Point mutations in a minibinder against a bacterial STAS-like domain-containing protein

The starting design is a helical minibinder of 90 residues that sits against a largely loop-built surface of a bacterial STAS-like domain-containing protein.

Target sequence: MTQSRVSVAKDFSKYPAGRFIADGPASGEEFRERFLLPALRNNNSLIIELDGTRGYGSSFLEEAFGGAVREGFGPDFVRESIELVTDDESLKEEIYDYIDHGANPE

Starting design: LIEQLQSLIRLIEDLFRDPKLLEKIQKAVNEIFGNNPEIRQYYPRVASLIQRIRGAKFKSADYNELVLRLAAAVDVTKKKAEEIEAANHN

Here is the predicted structure of the unmutated complex.
Amino acid sequence: MTQSRVSVAKDFSKYPAGRFIADGPASGEEFRERFLLPALRNNNSLIIELDGTRGYGSSFLEEAFGGAVREGFGPDFVRESIELVTDDESLKEEIYDYIDHGANPE
Amino acid sequence: LIEQLQSLIRLIEDLFRDPKLLEKIQKAVNEIFGNNPEIRQYYPRVASLIQRIRGAKFKSADYNELVLRLAAAVDVTKKKAEEIEAANHN
Repeated sequence: MTQSRVSVAKDFSKYPAGRFIADGPASGEEFRERFLLPALRNNNSLIIELDGTRGYGSSFLEEAFGGAVREGFGPDFVRESIELVTDDESLKEEIYDYIDHGANPE
Repeated sequence: LIEQLQSLIRLIEDLFRDPKLLEKIQKAVNEIFGNNPEIRQYYPRVASLIQRIRGAKFKSADYNELVLRLAAAVDVTKKKAEEIEAANHN
């Protein structure tokens, strides 16, 4: 299993927000397509550094992570394929919840 | 130009704490985009986001997400300005 690393703040945006690419830059769809899906498709592990941003839009997080489930990857597989690195435990919980409910978002 | 856009981004980040800054941000956006035609393509999204922030309830999830989207839109504008400046030095 190959392991990659991405820093959201350094490699993507300090202002991750918006759900779809059509909504503007730094969207959850864009992050999912550029980083998360390639790792999932290749059965690679991805370390995601979450600190350093100005915050996270809830639509961004739901589309990036819940959207991976909607692409056809099982929630357990998505959870096992990523490592979330942050000091913010409530952020981790939020992301895992989006993964768990990706097939039926609310 | 780049410094003005960076200062604008810092001002936008302060919207998380102070919604009254929105009119100051509107004035800065109008001045910066009005004086710099090379970035005018980014104005419509920036202007639309300001109007949506004006209509959103302070500290709501919608408000916070719109502030982040505004910061992202101006950050992309700054990166374009940096590309243009780099091209002019070559």

Binder helix 1 meets target Y15 and R54. Helix 4 makes the broader contact, with L68 lying against target Y15, A17, R54, G55 and Y56, while helix 3 reaches target A22 and G24. All structures and effects on binding described here come from computational prediction, not from experiment.

Design 1. E13R is predicted to be strongly deleterious. In the starting design, E13 on helix 1 rests against target Y15 and R54, hydrogen bonding to the first and forming a salt bridge with the second. With arginine, the model finds no reliable placement for the binder, probably because an attraction to target R54 becomes a repulsion.

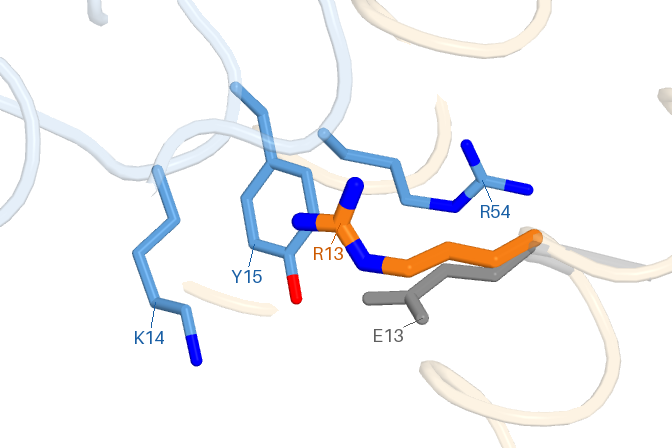
E13R overlaid on the earlier design's pose, with the old side chain in gray, the new one in orange, and target K14, Y15 and R54 in blue. In every panel, a dashed line is a polar contact in that particular model; only those that persist from model to model count as bonds in the text.

Design 2. With F16Y, the modelled interaction gets much weaker. F16 on helix 1 lies against target R54, whereas tyrosine only grazes it. Binder R17 also ceases to sit near the like charge of that arginine, with no evident rescue. The added hydroxyl may be hard to accommodate here, and F16 stays.

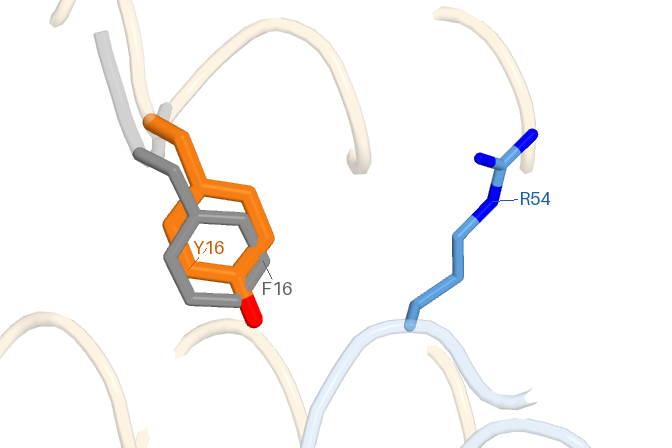
F16Y beside target R54.

Design 3. R69M makes the starting design far less likely to bind, by the model. R69 on helix 4 contacts target A17, G18 and D23 and hydrogen bonds to the D23 backbone. Methionine cannot supply that bond, which may matter in this sequence context, and the mutant has no dependable pose.

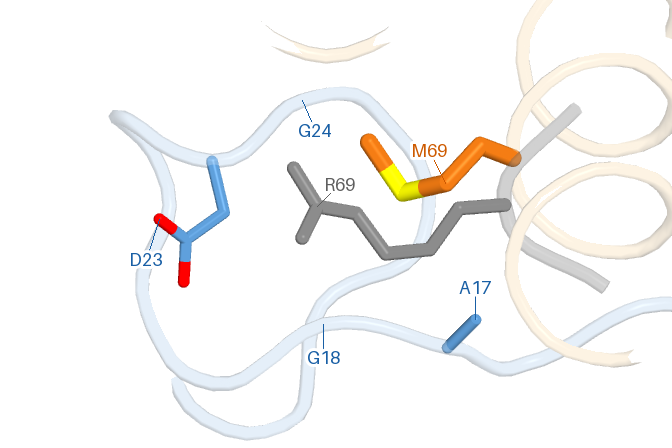
R69M with target A17, G18, D23 and G24.

Design 4. E65L is predicted to be highly deleterious. E65 on helix 4 hydrogen bonds to target S59 and to the backbone of target G18. With leucine the binding mode becomes uncertain, plausibly because a hydrocarbon side chain leaves these polar groups without a partner.

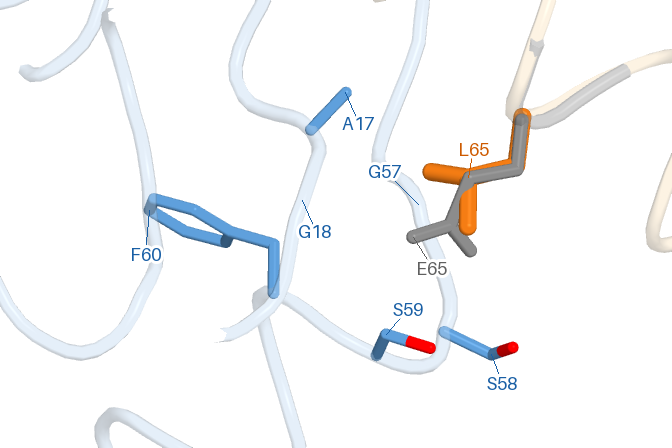
E65L overlaid on the earlier design's pose, with target A17, G18, G57, S58, S59 and F60.

Design 5. With V76F, the modelled interaction gets stronger. Both side chains reach from helix 4 to target P25, so no new partner is involved. Aromatic rings often stack well on proline, and phenylalanine probably covers it better than the short valine does. This variant becomes the working design.

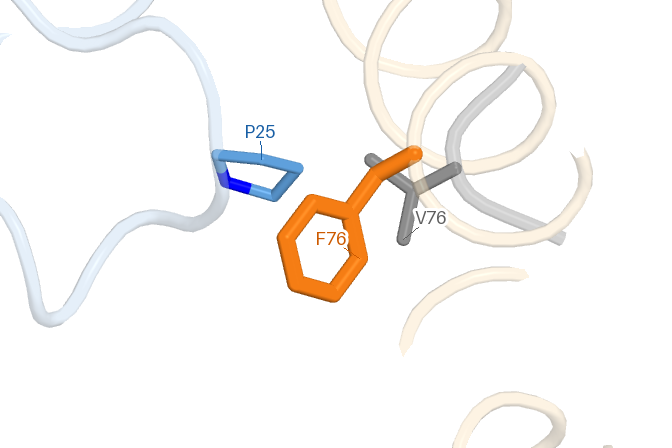
V76F beside target P25.

Design 6. R69M, now in the presence of F76, is predicted to be strongly deleterious. In the working design, R69 lies against target A17 and G18 and retains its hydrogen bond to the D23 backbone. The mutant again cannot be placed reliably, suggesting that F76 alone does not make up for losing the arginine.

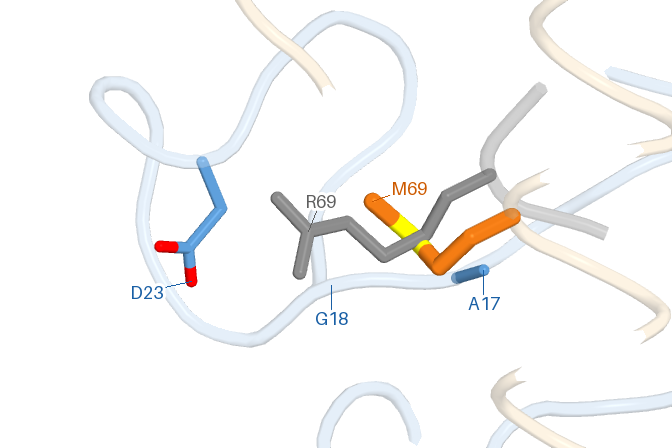
R69M with target A17, G18 and D23.

Design 7. R45L is more likely to bind than the working design, by the model. R45 on helix 3 rests on target G24, while leucine only brushes target D23, G24 and P25. Elsewhere, binder E65 gains contact with target G57. The leucine's own contacts do not explain the gain, but removing a long, charged side chain may let helix 4 settle better. The working design now carries R45L/V76F.

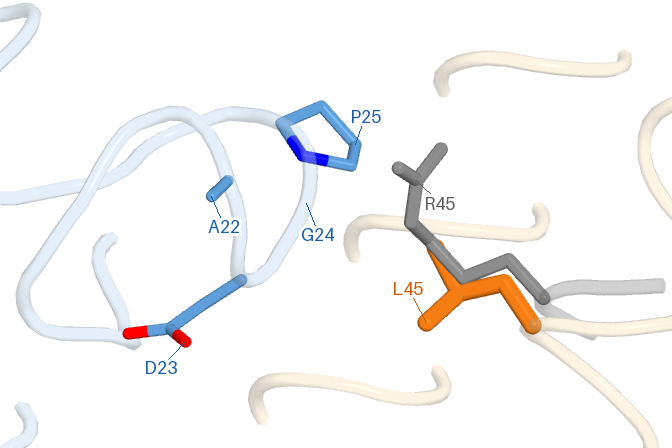
R45L with target A22, D23, G24 and P25.

Design 8. A72S weakens the modelled interaction. A72 on helix 4 sits against target Y15. Serine keeps this contact and adds hydrogen bonds to the backbones of target Y15 and P25, so the contacts alone do not account for the loss. The new bonds may not repay the cost of taking a hydroxyl out of water.

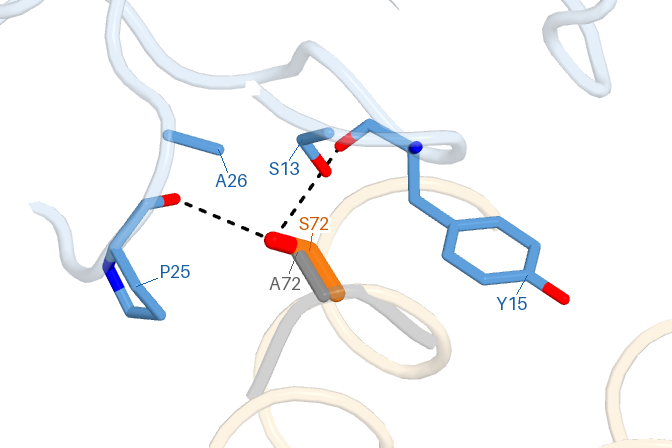
A72S among target S13, Y15, P25 and A26.

Design 9. E65Q is predicted to be deleterious. Binder E65 contacts target G57 and hydrogen bonds to S59 and the S58 backbone. Glutamine still contacts G57 and bonds to both serines, though its backbone partner is now S59. A neutral amide is probably a poorer match than a carboxylate for this cluster of hydrogen bond donors.

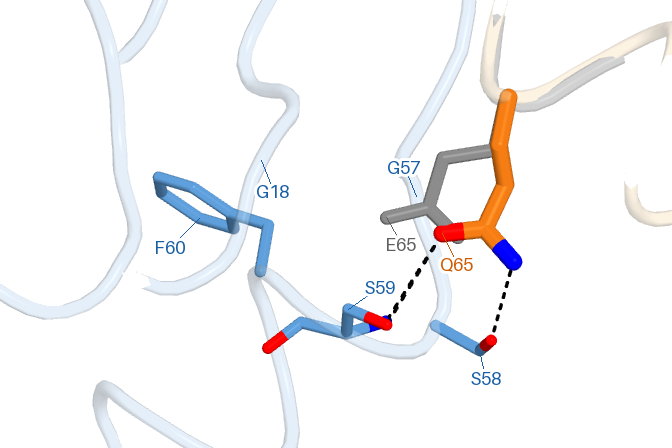
E65Q with target G18, G57, S58, S59 and F60.

Design 10. F76I leaves the design less likely to bind, by the model. Isoleucine still contacts target P25, but like the original valine it is branched and aliphatic. This suggests that the flat ring, beyond simple hydrophobicity, is what suits the proline, and F76 is retained.

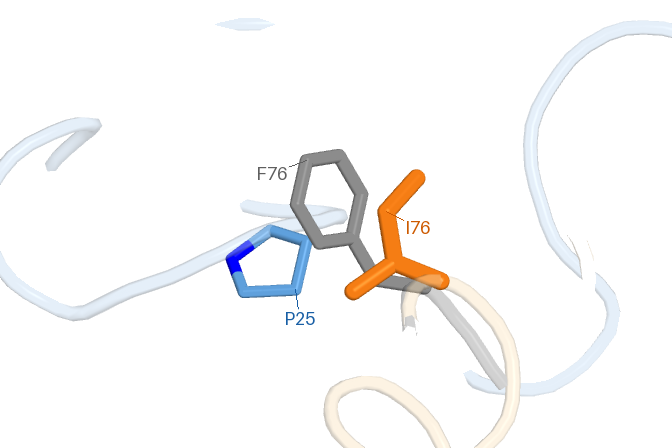
F76I beside target P25.

Design 11. With K79M, the modelled interaction gets far weaker. K79 on helix 4 makes only glancing contact with target F12, yet the methionine variant has no well-defined binding mode. So light a contact does not explain so large an effect.

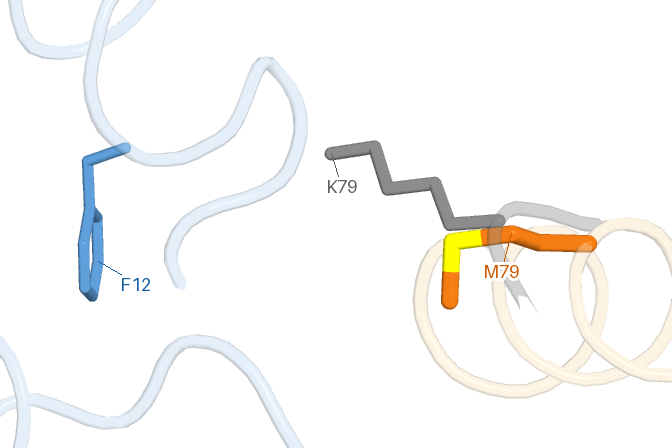
K79M beside target F12.

Design 12. A72V is predicted to be deleterious. Valine preserves the alanine's contact with target Y15 and also reaches target P25. As with serine, extra contact brings no benefit, which suggests that even a little more bulk here hinders the close approach of helix 4.

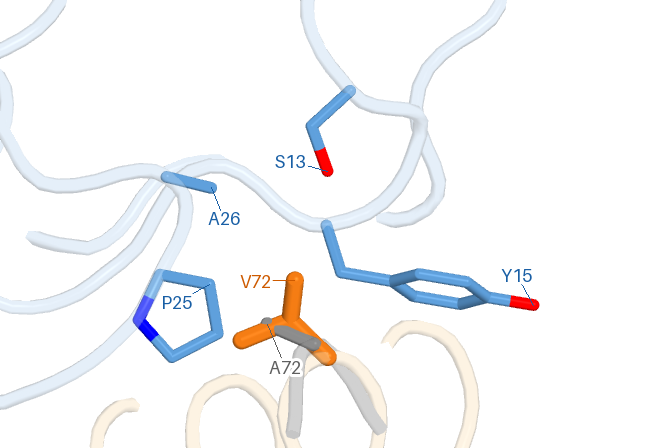
A72V among target S13, Y15, P25 and A26.

Design 13. D75Y is much less likely to bind, by the model. D75 on helix 4 lies against target Y15, and tyrosine spreads over target S13, K14 and Y15. Binder R69 gains contact with target D23, and binder R17 is no longer close to target R54. However, binder E65 loses target G57 and binder L68 loses target Y56. The large ring appears to shift the binder at the expense of its central contacts.

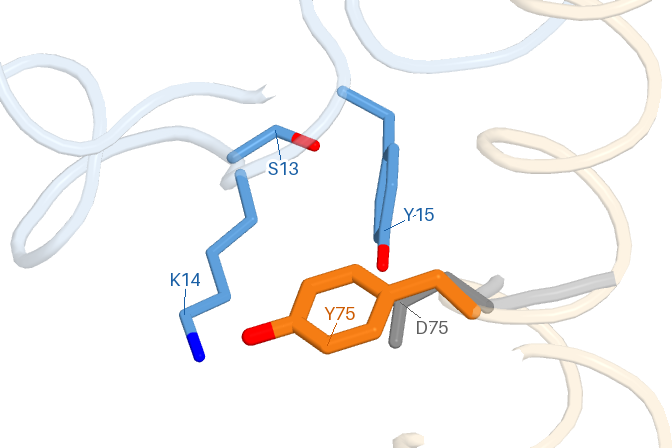
D75Y with target S13, K14 and Y15.

Design 14. R69M, made on the R45L/V76F working design, is predicted to be beneficial. Methionine gives up the hydrogen bond to the target D23 backbone but lies against D23 as well as A17 and G18. Binder E65 gains contact with target A17 and a hydrogen bond to the target F60 backbone. Only R45L separates this sequence from design 6, so the outcome depends on position 45. Perhaps L45 allows a seating in which methionine fits and E65 engages more fully. R69M joins the working design.

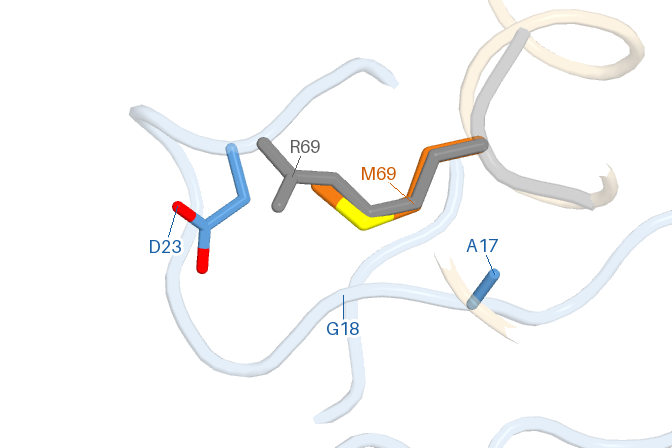
R69M with target A17, G18 and D23.

Design 15. E65Q, on this new working design, greatly weakens the modelled interaction. E65 now contacts target A17, G57 and S59, and hydrogen bonds to the S59 side chain and the backbones of G18, S58, S59 and F60. Glutamine merely skims target A17, S58 and S59, and binder L68 loses target G55. The penalty exceeds that in design 9, probably because there is now a fuller network to lose.

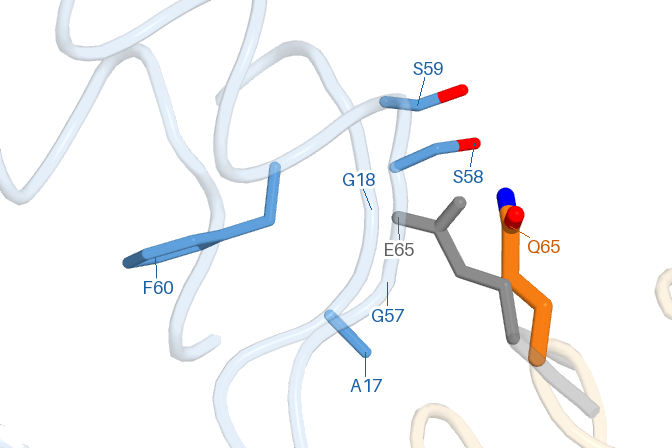
E65Q with target A17, G18, G57, S58, S59 and F60.

Design 16. F76Y is predicted to be about neutral. Tyrosine rests on target P25 as phenylalanine does, consistent with the ring providing the useful contact and the hydroxyl adding little. The working design keeps F76.

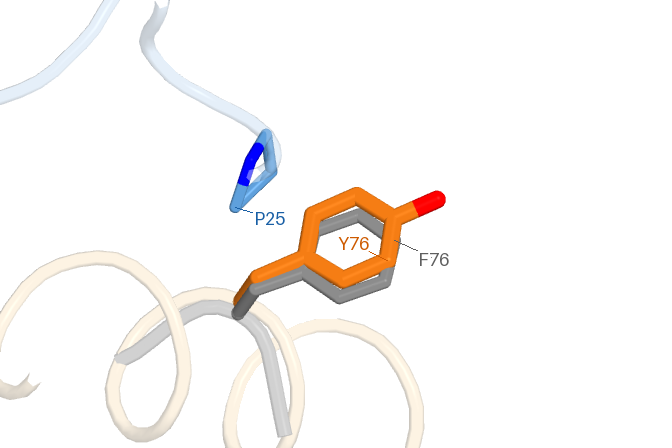
F76Y beside target P25.

Design 17. A72Y makes binding far less likely, by the model. Where alanine meets only target Y15, tyrosine contacts S13, Y15, P25 and A26. Meanwhile, binder I9 loses target Y15 and binder F76 loses target P25. The ring seems to act as a wedge, in keeping with the milder penalties for serine and valine.

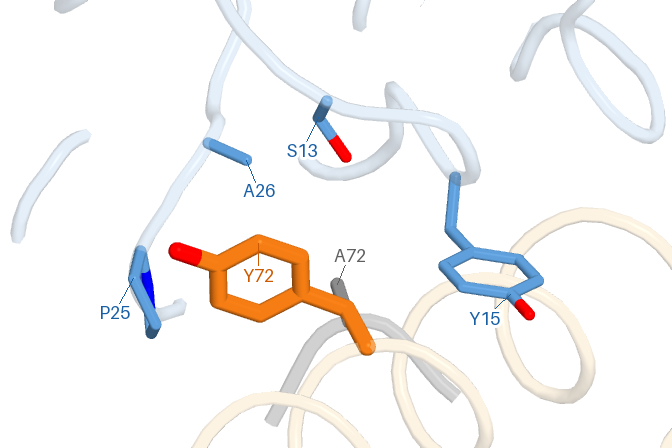
A72Y among target S13, Y15, P25 and A26.

Design 18. E65L, applied to the working design, is predicted to be strongly deleterious. Leucine can form none of the glutamate's hydrogen bonds to target G18, S58, S59 and F60. As in design 4, no trustworthy pose emerges, most likely because this polar site is left unsatisfied.

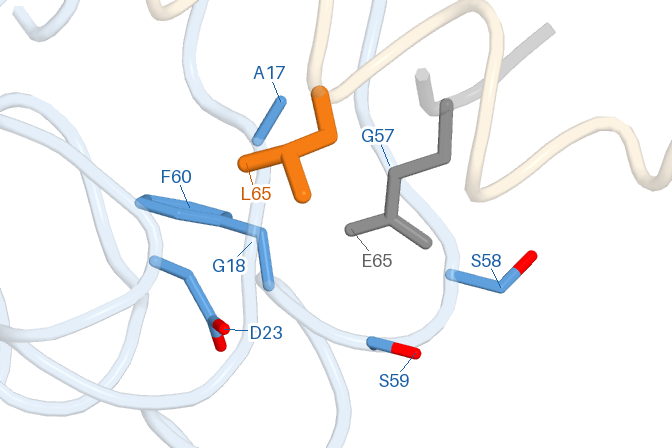
E65L overlaid on the earlier design's pose, with target A17, G18, D23, G57, S58, S59 and F60.

The best design overall is design 14, R45L/R69M/V76F. By the model it is far more likely to bind than the starting design, and its interface is predicted with confidence.

Final design: LIEQLQSLIRLIEDLFRDPKLLEKIQKAVNEIFGNNPEIRQYYPLVASLIQRIRGAKFKSADYNELVLMLAAAVDFTKKKAEEIEAANHN

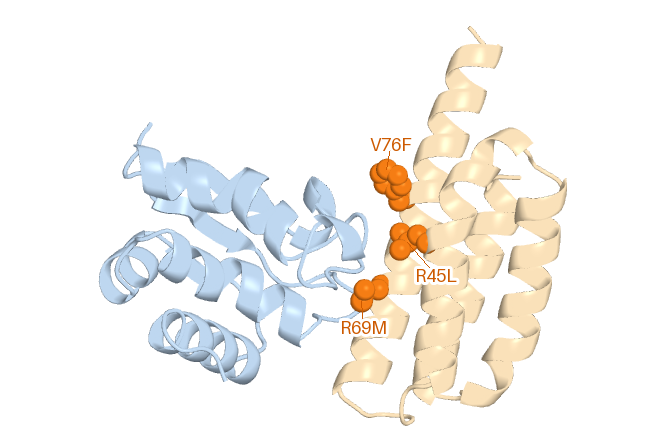
The final complex, with the target in pale blue, the binder in pale orange and the R45L/R69M/V76F side chains as orange spheres.

Against this target, the predictions favor a binder with glutamate anchors on either side of a closely fitted hydrophobic surface. Binder E65 meets target G18 and the start of the helix at S58 to F60, where backbone amides are expected to welcome a carboxylate, and neither glutamine nor leucine replaces it. Binder E13 pairs with target R54 and Y15, and reversing its charge is strongly disfavored. Binder L68 lies between these sites, and I9, A71, A72 and D75 join it around target Y15, although I9, L68 and A71 are not varied here.

Elsewhere on the binder, the predictions favor phenylalanine over tyrosine at position 16, against target R54, and either of these rings at 76, against target P25. They prefer leucine to arginine at 45, and methionine at 69 only once that leucine is present. They also favor keeping the small alanine at 72, aspartate at 75 and, for unclear reasons, lysine at 79. Bulky rings at 72 and 75 are best avoided, since in the modelled complex they add local contacts while costing others across the interface.